Target, a DUF4304 domain-containing protein from Bacillaceae: MTKEELVKFLDGLFKTNSFIKKGRKWTMTNDELIKIIILSRSRFGNYYYLDYGITIKNIELDGLVMHIYHSLGSLNGSDFTRMMNLLNLDTSITDKDRKEELENLIQNEIFTFFSAINNENDLLSNLKNRENLNDVPLCVKKYYQIK

Starting binder, a 126-residue nanobody: EVQLVESGGGLVQPGGSLRLSCAASGFTFDYYNDYWVRQAPGKGLEWVATIRYGDDNKYYVDSVKGRFTISRDNAKKSLYLQMNSLRAEDTAVYYCARRLGGHFPGSDDGSDGEYRGQGTLVTVSS

Predicted starting complex, target first:
């Protein structure tokens, strides 16, 4: 599978789920939040990252790309090695298997995360249920007055 | 200027242990996912282990689970890989690397904010 084929596949999947593509980003925007998905290439090989998260429209980004950040595999690590191989285009995985397995991973992690968070109240509830907030930027912690 | 410097590689017998260290300097941000990759002679890069920014969740390639432990000391700005029960197939140049989460300066294919050291050689041989 080429990079162009991967981008085309992901674009079809994300557009079916109401995301709009702008460059290497896919976004879904409502009154309070921007849901973001980004495909990035490693500097060190034909290996990709699929990052996702949320921007809160009421606060500035201050140099961040998004306020709440995850990478595919970060919320569900049970098959992390397979996920890494699916995003490595130098592996011998068939195009059919790569597409099917990537779609399943994206559905089970990214779309599940986004379906649970549709407004700031949902987001705040998500943050308050975490064991810690060490991956949450200071601007978000100040905004919601959380530690 | 940002820098990652690996150390602790060497020659060890099968079943032995090594502890790799990676010293980070010059980084302005602390929003990094840190990881180890390795390259066996004549092979491509293989991801080995990751420690995630914020919650320090740890992930390992299946071939090293239960034998290797990644850790980080933010006060010392150091990343570690404890390697136990080493096997001949673990022979490789090991690189520490870090990738900025939540902050993408624009260049290339969005690979900005990704850094890798020069590597340290681990040889497992009897």
């Amino acid at each position: 599978m080429t990079k162009e084929e991967l981008v085309k596949f992901l674009d079809g999947l994300f557009k079916t789920n109401s995301f709009i593509k702008k460059g290497r980003k896919w976004t879904m925007t409502n009154d309070e939040l921007i849901k973001i998905i980004i495909l990035s290439r490693s500097r060190f090989g034909n290996y990709y990252y699929l990052d996702y998260g949320i921007t809160i429209k009421n606060i500035e980004l201050d140099g961040l790309v998004m306020h709440i950040y995850h990478s595919l595999g970060s919320l569900n690590g049970s098959d992390f090695t397979r996920m890494m191989n699916l995003l490595n285009l130098d592996t011998s995985i068939t195009d059919k298997d790569r597409k099917e397995e990537l779609e399943n991973l994206i559905q089970n992690e990214i779309f599940t995360f986004f379906s649970a968070i549709n407004n700031e109240n949902d987001l705040l509830s998500n943050l308050k249920n975490r064991e810690n907030l060490n991956d949450v930027p200071l601007c978000v912690k100040k905004y919601y007055q959380i530690k | 200027e940002v820098q990652l410097v690996e150390s602790g590689g060497g020659l060890v017998q099968p079943g032995g242990s090594l502890r790799l260290s990676c010293a980070a300097s010059g980084f302005t941000f602390d929003y990094y996912n840190d990881y180890w990759v390795r390259q066996a002679p004549g092979k491509g890069l293989e991801w080995v282990a990751t420690i995630r920014y914020g919650d320090d969740n740890k992930y390992y390639v299946d071939s090293v689970k239960g034998r290797f432990t990644i850790s980080r000391d933010n006060a010392k700005k150091s990343l570690y890989l404890q390697m136990n029960s080493l096997r001949a197939e673990d022979t490789a140049v090991y690189y520490c690397a870090r990738r900025l989460g939540g902050h993408f300066p624009g260049s290339d294919d969005g690979s900005d904010g990704e850094y890798r050291g020069q590597g340290t050689l681990v040889t497992v041989s009897s």

The site centred on target strand residues S40, R41, Y49, D51 and Y69 to S71, and the loop carrying S42, R43 and F44. Around these lay the target's hydrophobic L64/V65 and F80/M84 patches and its stretch from N132 to L138. Numbering is sequential along each chain, with no antibody scheme. All structures and binding effects here were inferred by computation, and none was measured.

Initially, the binder's CDR3 reached the strands and the R43 loop, its CDR2 lay near target S74, N134 and D135, and its framework W47 rested on target F80 and M84. Each variant was built from and compared with the best design so far, which I'll call the template.

The first variant was R52H/E114Q. Of the two designs, the template was the better predicted binder, and it stayed. Binder R52 had hydrogen-bonded to the backbone of target S74, while binder E114 had bonded to target S42, Y49 and the R43 backbone. Glutamine keeps glutamate's length but loses the charge and replaces an acceptor with a donor, which may have upset that network. The variant could not be placed reliably, and either substitution could have been responsible.

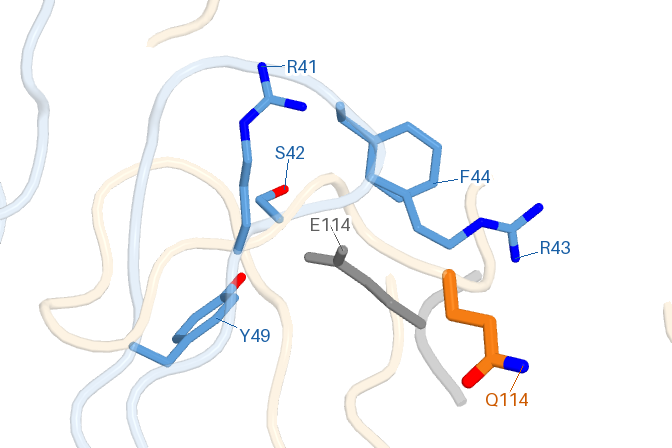
E114Q near target S42, R43 and Y49, with the variant laid onto the earlier pose; the old side chain is gray, the new one orange and target residues blue. Throughout, dashed lines are the polar contacts of just the one model drawn; the description keeps to bonds found in a majority of the models.

With D109L/E114D, the binder was expected to grip more loosely than the template, so the pair was dropped. Binder D109 had bonded to target R24 through its own backbone, which leucine could in principle also do. Aspartate at 114 kept the charge but was a carbon shorter, perhaps too short to span target S42, R43 and Y49. There was no dependable structure to check this against.

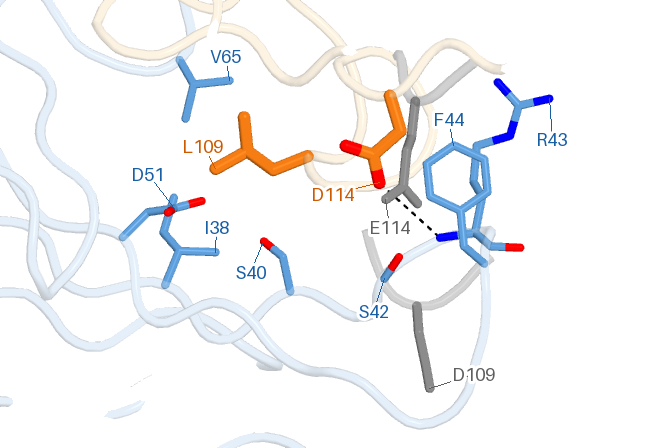
E114D and D109L, with target residues including S40, S42, R43 and F44.

Introducing R52K/G110E increased predicted affinity, and this became the template. In CDR2, K52 exchanged arginine's bond to target S74 for a salt bridge with target D135. In CDR3, G110 had only grazed the surface, whereas E110 formed a salt bridge with target K3 and lay against target R41. Both substitutions paired opposite charges, so either or both could have supplied the gain.

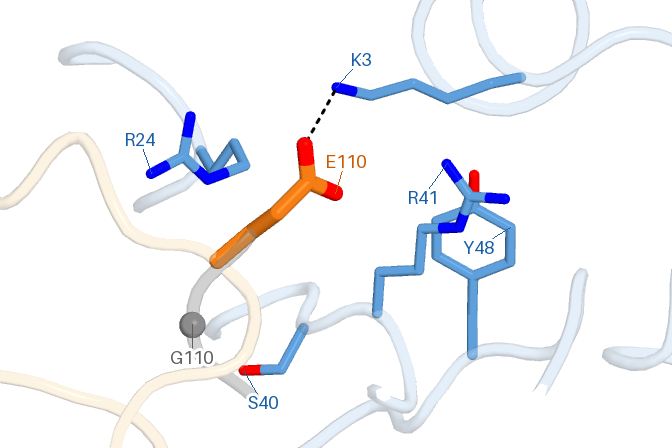
G110E with target K3, R24, S40, R41 and Y48.

D55L/F104I seemed to help modelled binding and was carried forward. Binder D55 in CDR2 had sat close to target D135, so a neutral leucine plausibly relieved repulsion, even without a lasting contact of its own. In CDR3, F104 had by now only brushed target G63 and V65, and I104 had no regular partner. Elsewhere, binder D112 gained a salt bridge with target R43, and binder W47 traded target T81 for Y47 and Y49, so some benefit may have been indirect.

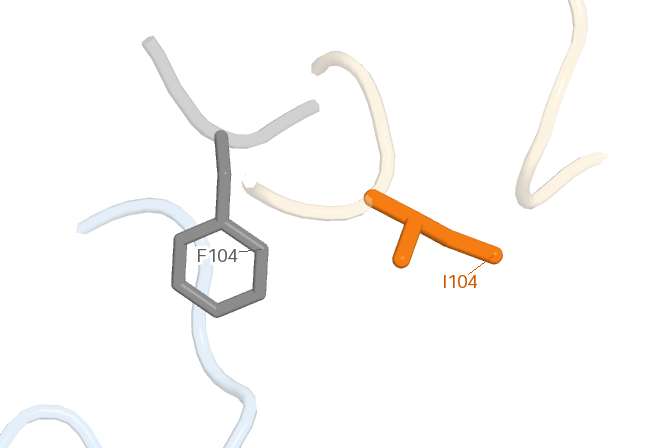
F104I, with the old binder laid onto the new pose and no target residue near enough to draw.

Between S111W/E114V and the template, the prediction favored the template by a wide margin. Binder S111 had hydrogen-bonded to the target's R41 backbone and, through its own backbone, to target R43, right beside the E114 network. Valine cannot make glutamate's side-chain bonds, and tryptophan may have been too bulky for serine's place. No convincing complex emerged to separate these explanations.

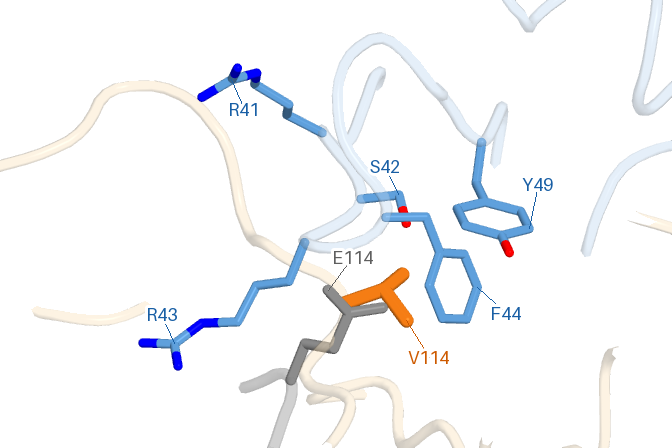
E114V with target R41, S42, R43, F44 and Y49.

Once Y31F/R99E was made, the computed grip was far looser than the template's, with no trustworthy pose. Binder R99 in CDR3 had formed a salt bridge with target D51 and contacted target Y49 and Y69, so reversing its charge probably set two acids against each other. In CDR1, phenylalanine kept the ring that had lain on target L64 and P137, but lacked the hydroxyl for bonding to the target's L138 backbone.

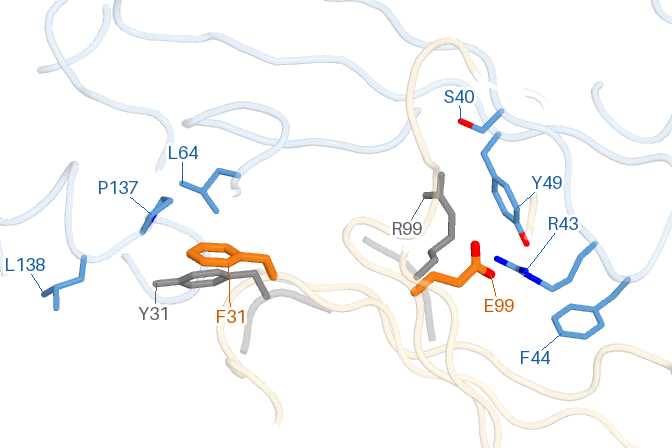
R99E and Y31F, with target residues including Y49, L64, P137 and L138.

Introducing L100Q/H103F into CDR3 left predicted affinity about unchanged, and the template was kept. Binder L100 had packed against target V65, while Q100 merely skimmed target G63. Binder F103 settled against target R24, K25 and I38, where histidine had made only glancing contacts. Nonpolar packing gained at one position may have offset that lost at the other.

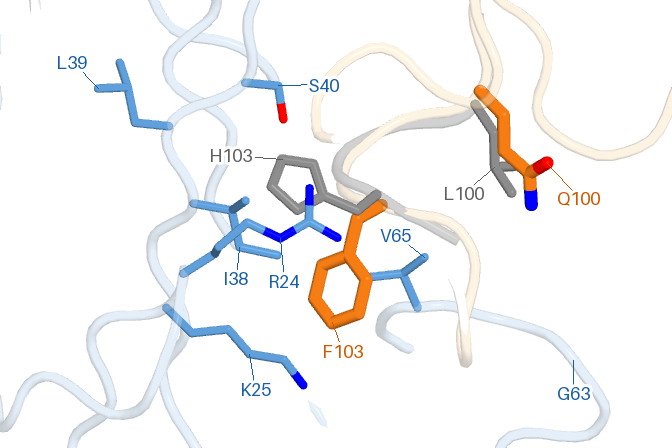
H103F and L100Q, with target residues including R24, K25, I38, G63 and V65.

Y53W/E114S appeared to hurt predicted binding badly and was discarded. Binder Y53 in CDR2 had rested on target D135 and bonded to its backbone, and tryptophan changed both its size and its bonding geometry. Serine at 114 was still polar but probably much too short to reach target S42, R43 and Y49 together. The variant had no reliable placement on the target.

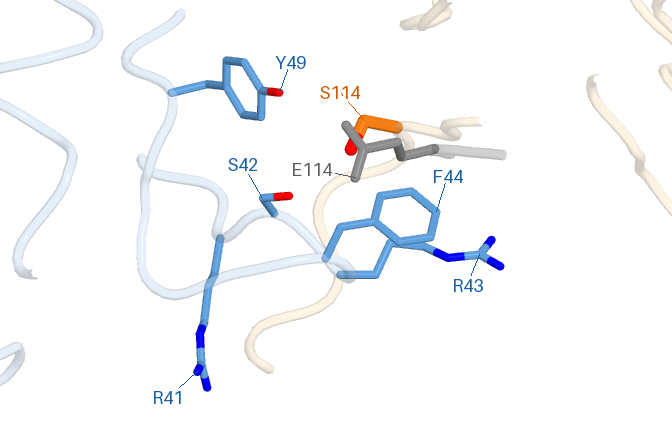
E114S with target R41, S42, R43, F44 and Y49.

Comparing Y53W/S111T with the template, neither was the better predicted binder, so the template stood. Binder W53 still lay on target D135, though without the backbone bond. Binder T111, which retained a small hydroxyl-bearing side chain, packed against target R41 and R43 and hydrogen-bonded to the latter. Since Y53W was tolerated here, E114S was the likelier cause of the preceding loss.

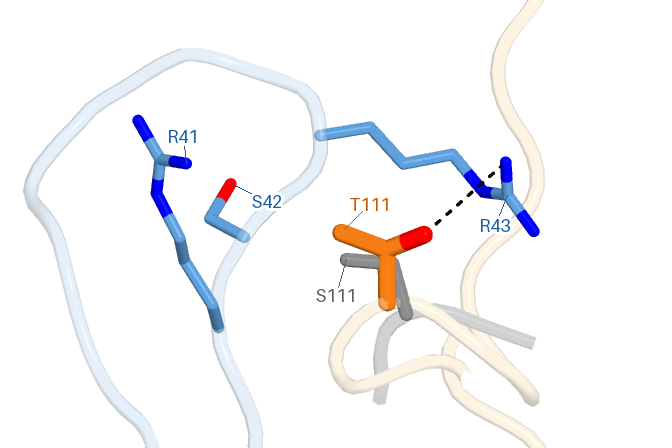
S111T with target R41, S42 and R43.

With G101P/H103M, the binder was expected to grip more tightly, and the variant became the template. Both old CDR3 residues had hardly met the target. Now binder P101 packed against target Y69 and binder M103 against target S40, while binder R99 gained a hydrogen bond to target S71. Proline offers a nonpolar ring and restricts the backbone, and methionine can adapt to an uneven surface. Either could have improved the fit.

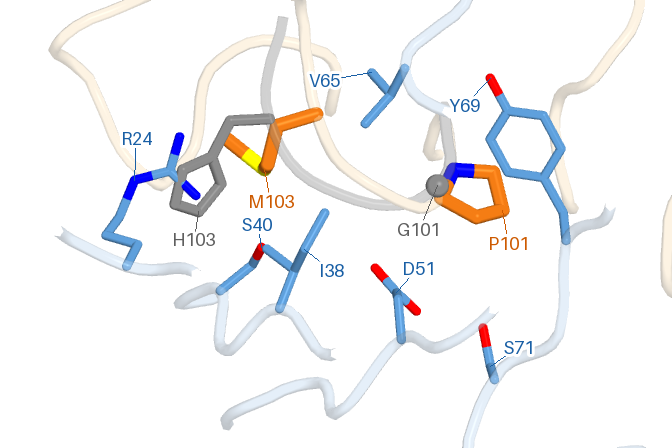
H103M and G101P, with target residues including S40, D51, V65 and Y69.

Introducing N57K/G102V raised computed affinity, and both substitutions were kept. In CDR2, N57 had just grazed target S74, whereas the longer lysine donated a hydrogen bond to the backbone of target L75. In CDR3, V102 lost glycine's backbone bond to target D51 and only brushed target V65, which by itself would not explain a gain. New contacts elsewhere may have contributed: binder Y31 with target D135, binder T50 with target F80, and binder K52 with the target's Y69 backbone.

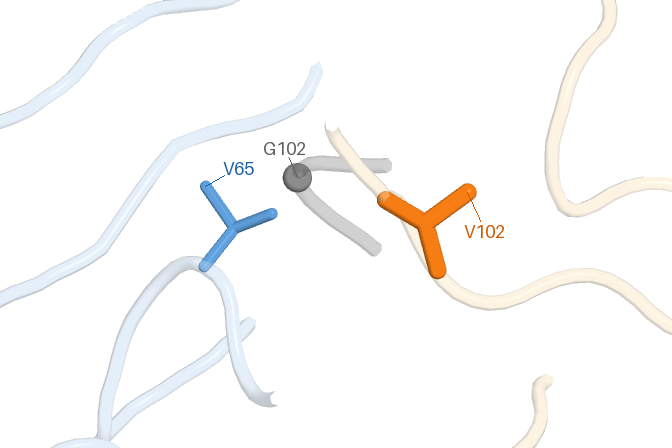
G102V near target V65, with the old binder laid onto the new pose.

G54T/E114L seemed to do great harm to modelled binding and was not kept. Binder G54 had bonded through its backbone to target N132, and a branched threonine might have distorted that part of CDR2. Leucine at 114 offered bulk but no side-chain acceptors for target S42, R43 or Y49. As with every earlier replacement of E114, no credible pose was found.

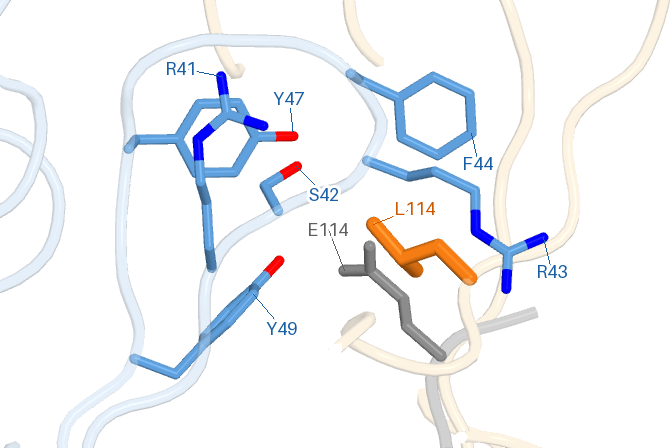
E114L, with target residues including S42, R43, F44 and Y49.

Of L55D/P105L and the template, the template was by far the better predicted binder. Binder L55 had come to rest on target D135, and restoring aspartate put like charges together again. In CDR3, P105 had no lasting contact and L105 scarcely reached target V65, but losing proline may have changed the loop's shape. The binder shifted, its Y31 leaving target D135 and P137 and its F29 leaving target L64.

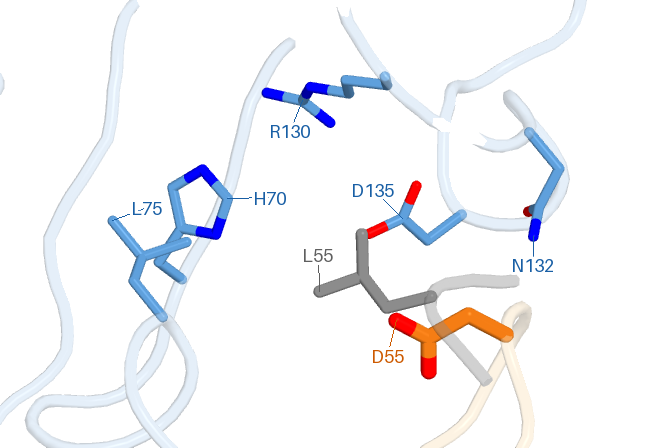
L55D with target H70, L75, R130, N132 and D135.

Once Y53F/P105L was made, the expected grip was looser, and the template remained. Binder F53 packed against target D135, which tyrosine had been touching only lightly, and L105 found no steady partner. Those local contacts did not explain the loss. However, binder M103 again gained a backbone bond with target V65 while binder F29 and Y31 lost the same packing as before, suggesting that P105L rearranged CDR3 at the expense of CDR1.

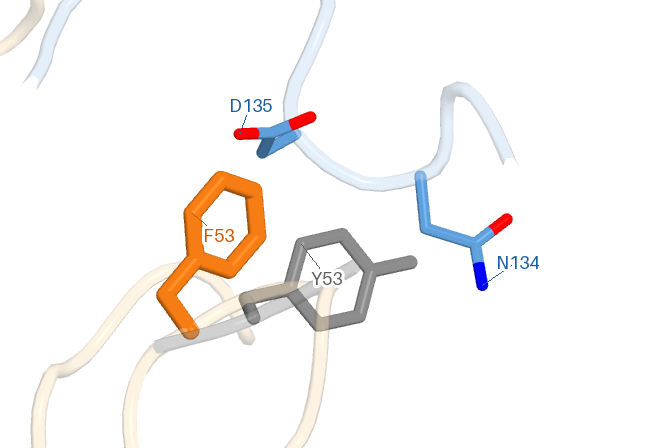
Y53F with target N134 and D135.

Introducing Y53F/G106P sharply decreased predicted affinity, so the pair was set aside. Either ring at binder position 53 only skimmed target N134 and D135, and P106 just grazed target R24 where glycine had no regular contact. Yet the pose moved: binder V102 engaged target L64, V65 and Y69, while binder N33 lost its bond to target Y69. Proline may have excluded a CDR3 conformation open to glycine, though it was not tested alone.

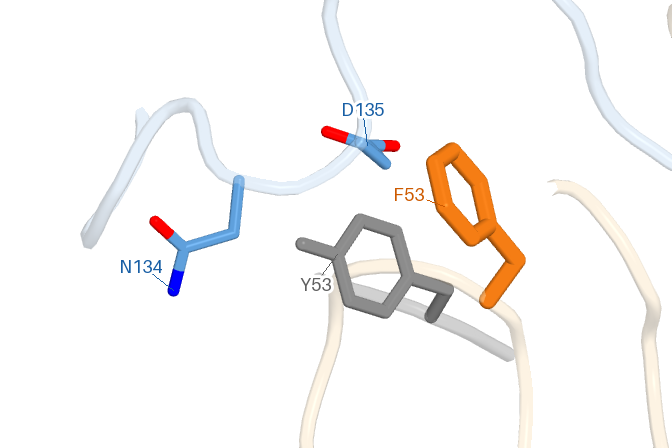
Y53F beside target N134 and D135.

Y31N/P105L looked very damaging to computed binding and was rejected. Binder Y31 had lain on target D135 and P137 and bonded to the L138 backbone, and the shorter asparagine kept none of this. Binder L105 again had no stable contact, and the pose shifted. The loss was larger than with Y53F/P105L, consistent with a real contribution from the tyrosine at 31.

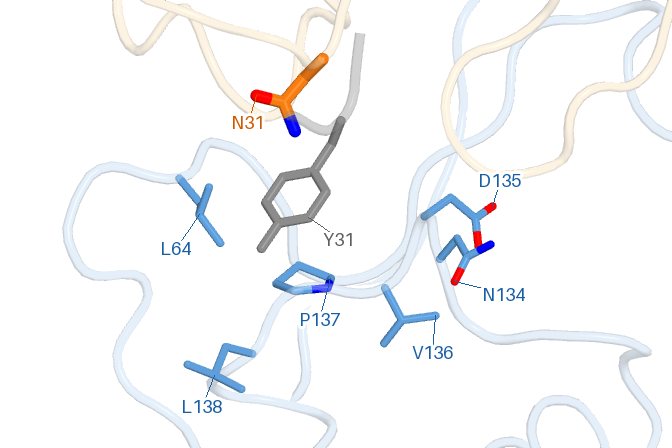
Y31N, with target residues including D135, P137 and L138.

Between Y31D/L55D and the template, the template was predicted to bind much better. Neither aspartate held a target contact, so the binder lost the interactions of both Y31 and L55 around target D135. Binder K52 also lost its bond to the target's Y69 backbone. Two short acids were probably a poor match for a patch that already carried a negative charge.

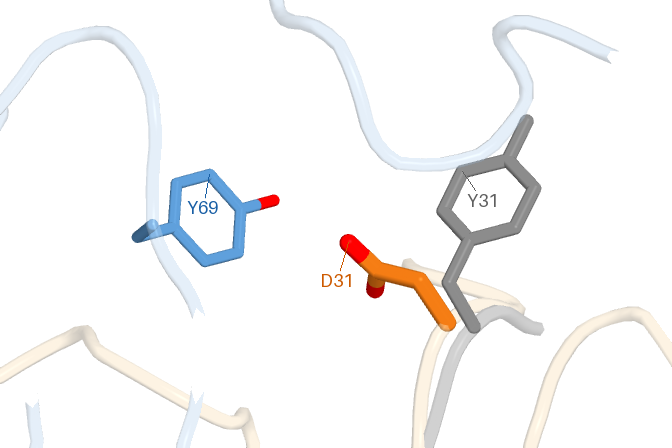
Y31D with target Y69, the old binder laid onto the new pose.

With Y31D/P101G, the modelled grip was far looser, and the template was retained. Binder D31 again made none of tyrosine's contacts. Binder P101 had packed against target D51 and Y69, whereas glycine only brushed the latter and presumably made CDR3 more flexible. The pose shifted, separating binder N33 from target Y69 and binder V37 from target F44.

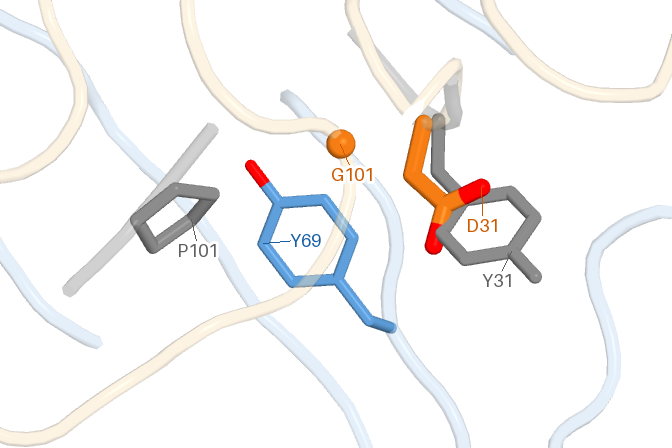
Y31D and P101G with target Y69, the old binder laid onto the new pose.

The best design overall carried R52K/D55L/N57K/G101P/G102V/H103M/F104I/G110E. It had a confidently modelled interface and was predicted to bind far better than the starting nanobody.

Final sequence: EVQLVESGGGLVQPGGSLRLSCAASGFTFDYYNDYWVRQAPGKGLEWVATIKYGLDKKYYVDSVKGRFTISRDNAKKSLYLQMNSLRAEDTAVYYCARRLPVMIPGSDDESDGEYRGQGTLVTVSS

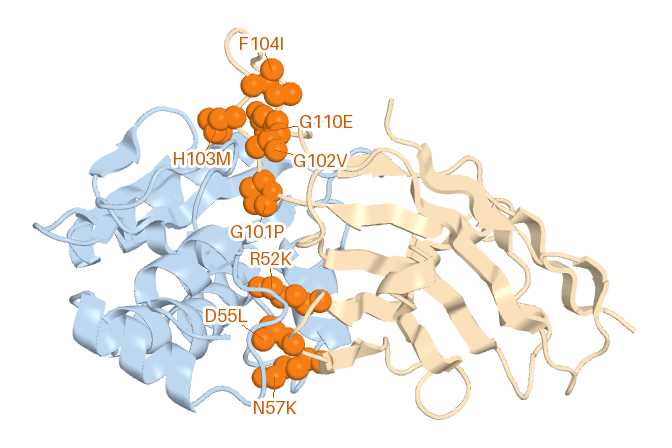
The final complex, with the target pale blue, the binder pale orange and side chains that differ from the start as orange spheres.

For this target, the predictions favored a binder with glutamate at 114, bonding to target S42, R43 and Y49, and a small hydroxyl residue at 111. Nearby binder acids suited the basic surface, with E110 pairing with target K3, and binder D109 and D112 with target R43. Over the strands, they favored binder R99 opposite target D51 and binder P101 against target Y69. Around target D135, the preferred binder residues were tyrosine at 31, lysine at 52 and neutral leucine at 55, with another lysine at 57 reaching target L75. The binder's framework supplied hydrophobic cover, including V37 and L45 over target F44, and binder W47 over target Y47, Y49 and M84.

The predictions argued against replacing binder E114, putting acids at 31, 55 or 99, shortening Y31, or disturbing P101, P105 and G106, which probably shaped CDR3. Binder positions 53 and 103 looked more accommodating. Because all substitutions came in pairs, the best-supported preferences were those that recurred with different partners, above all glutamate at 114 and tyrosine at 31.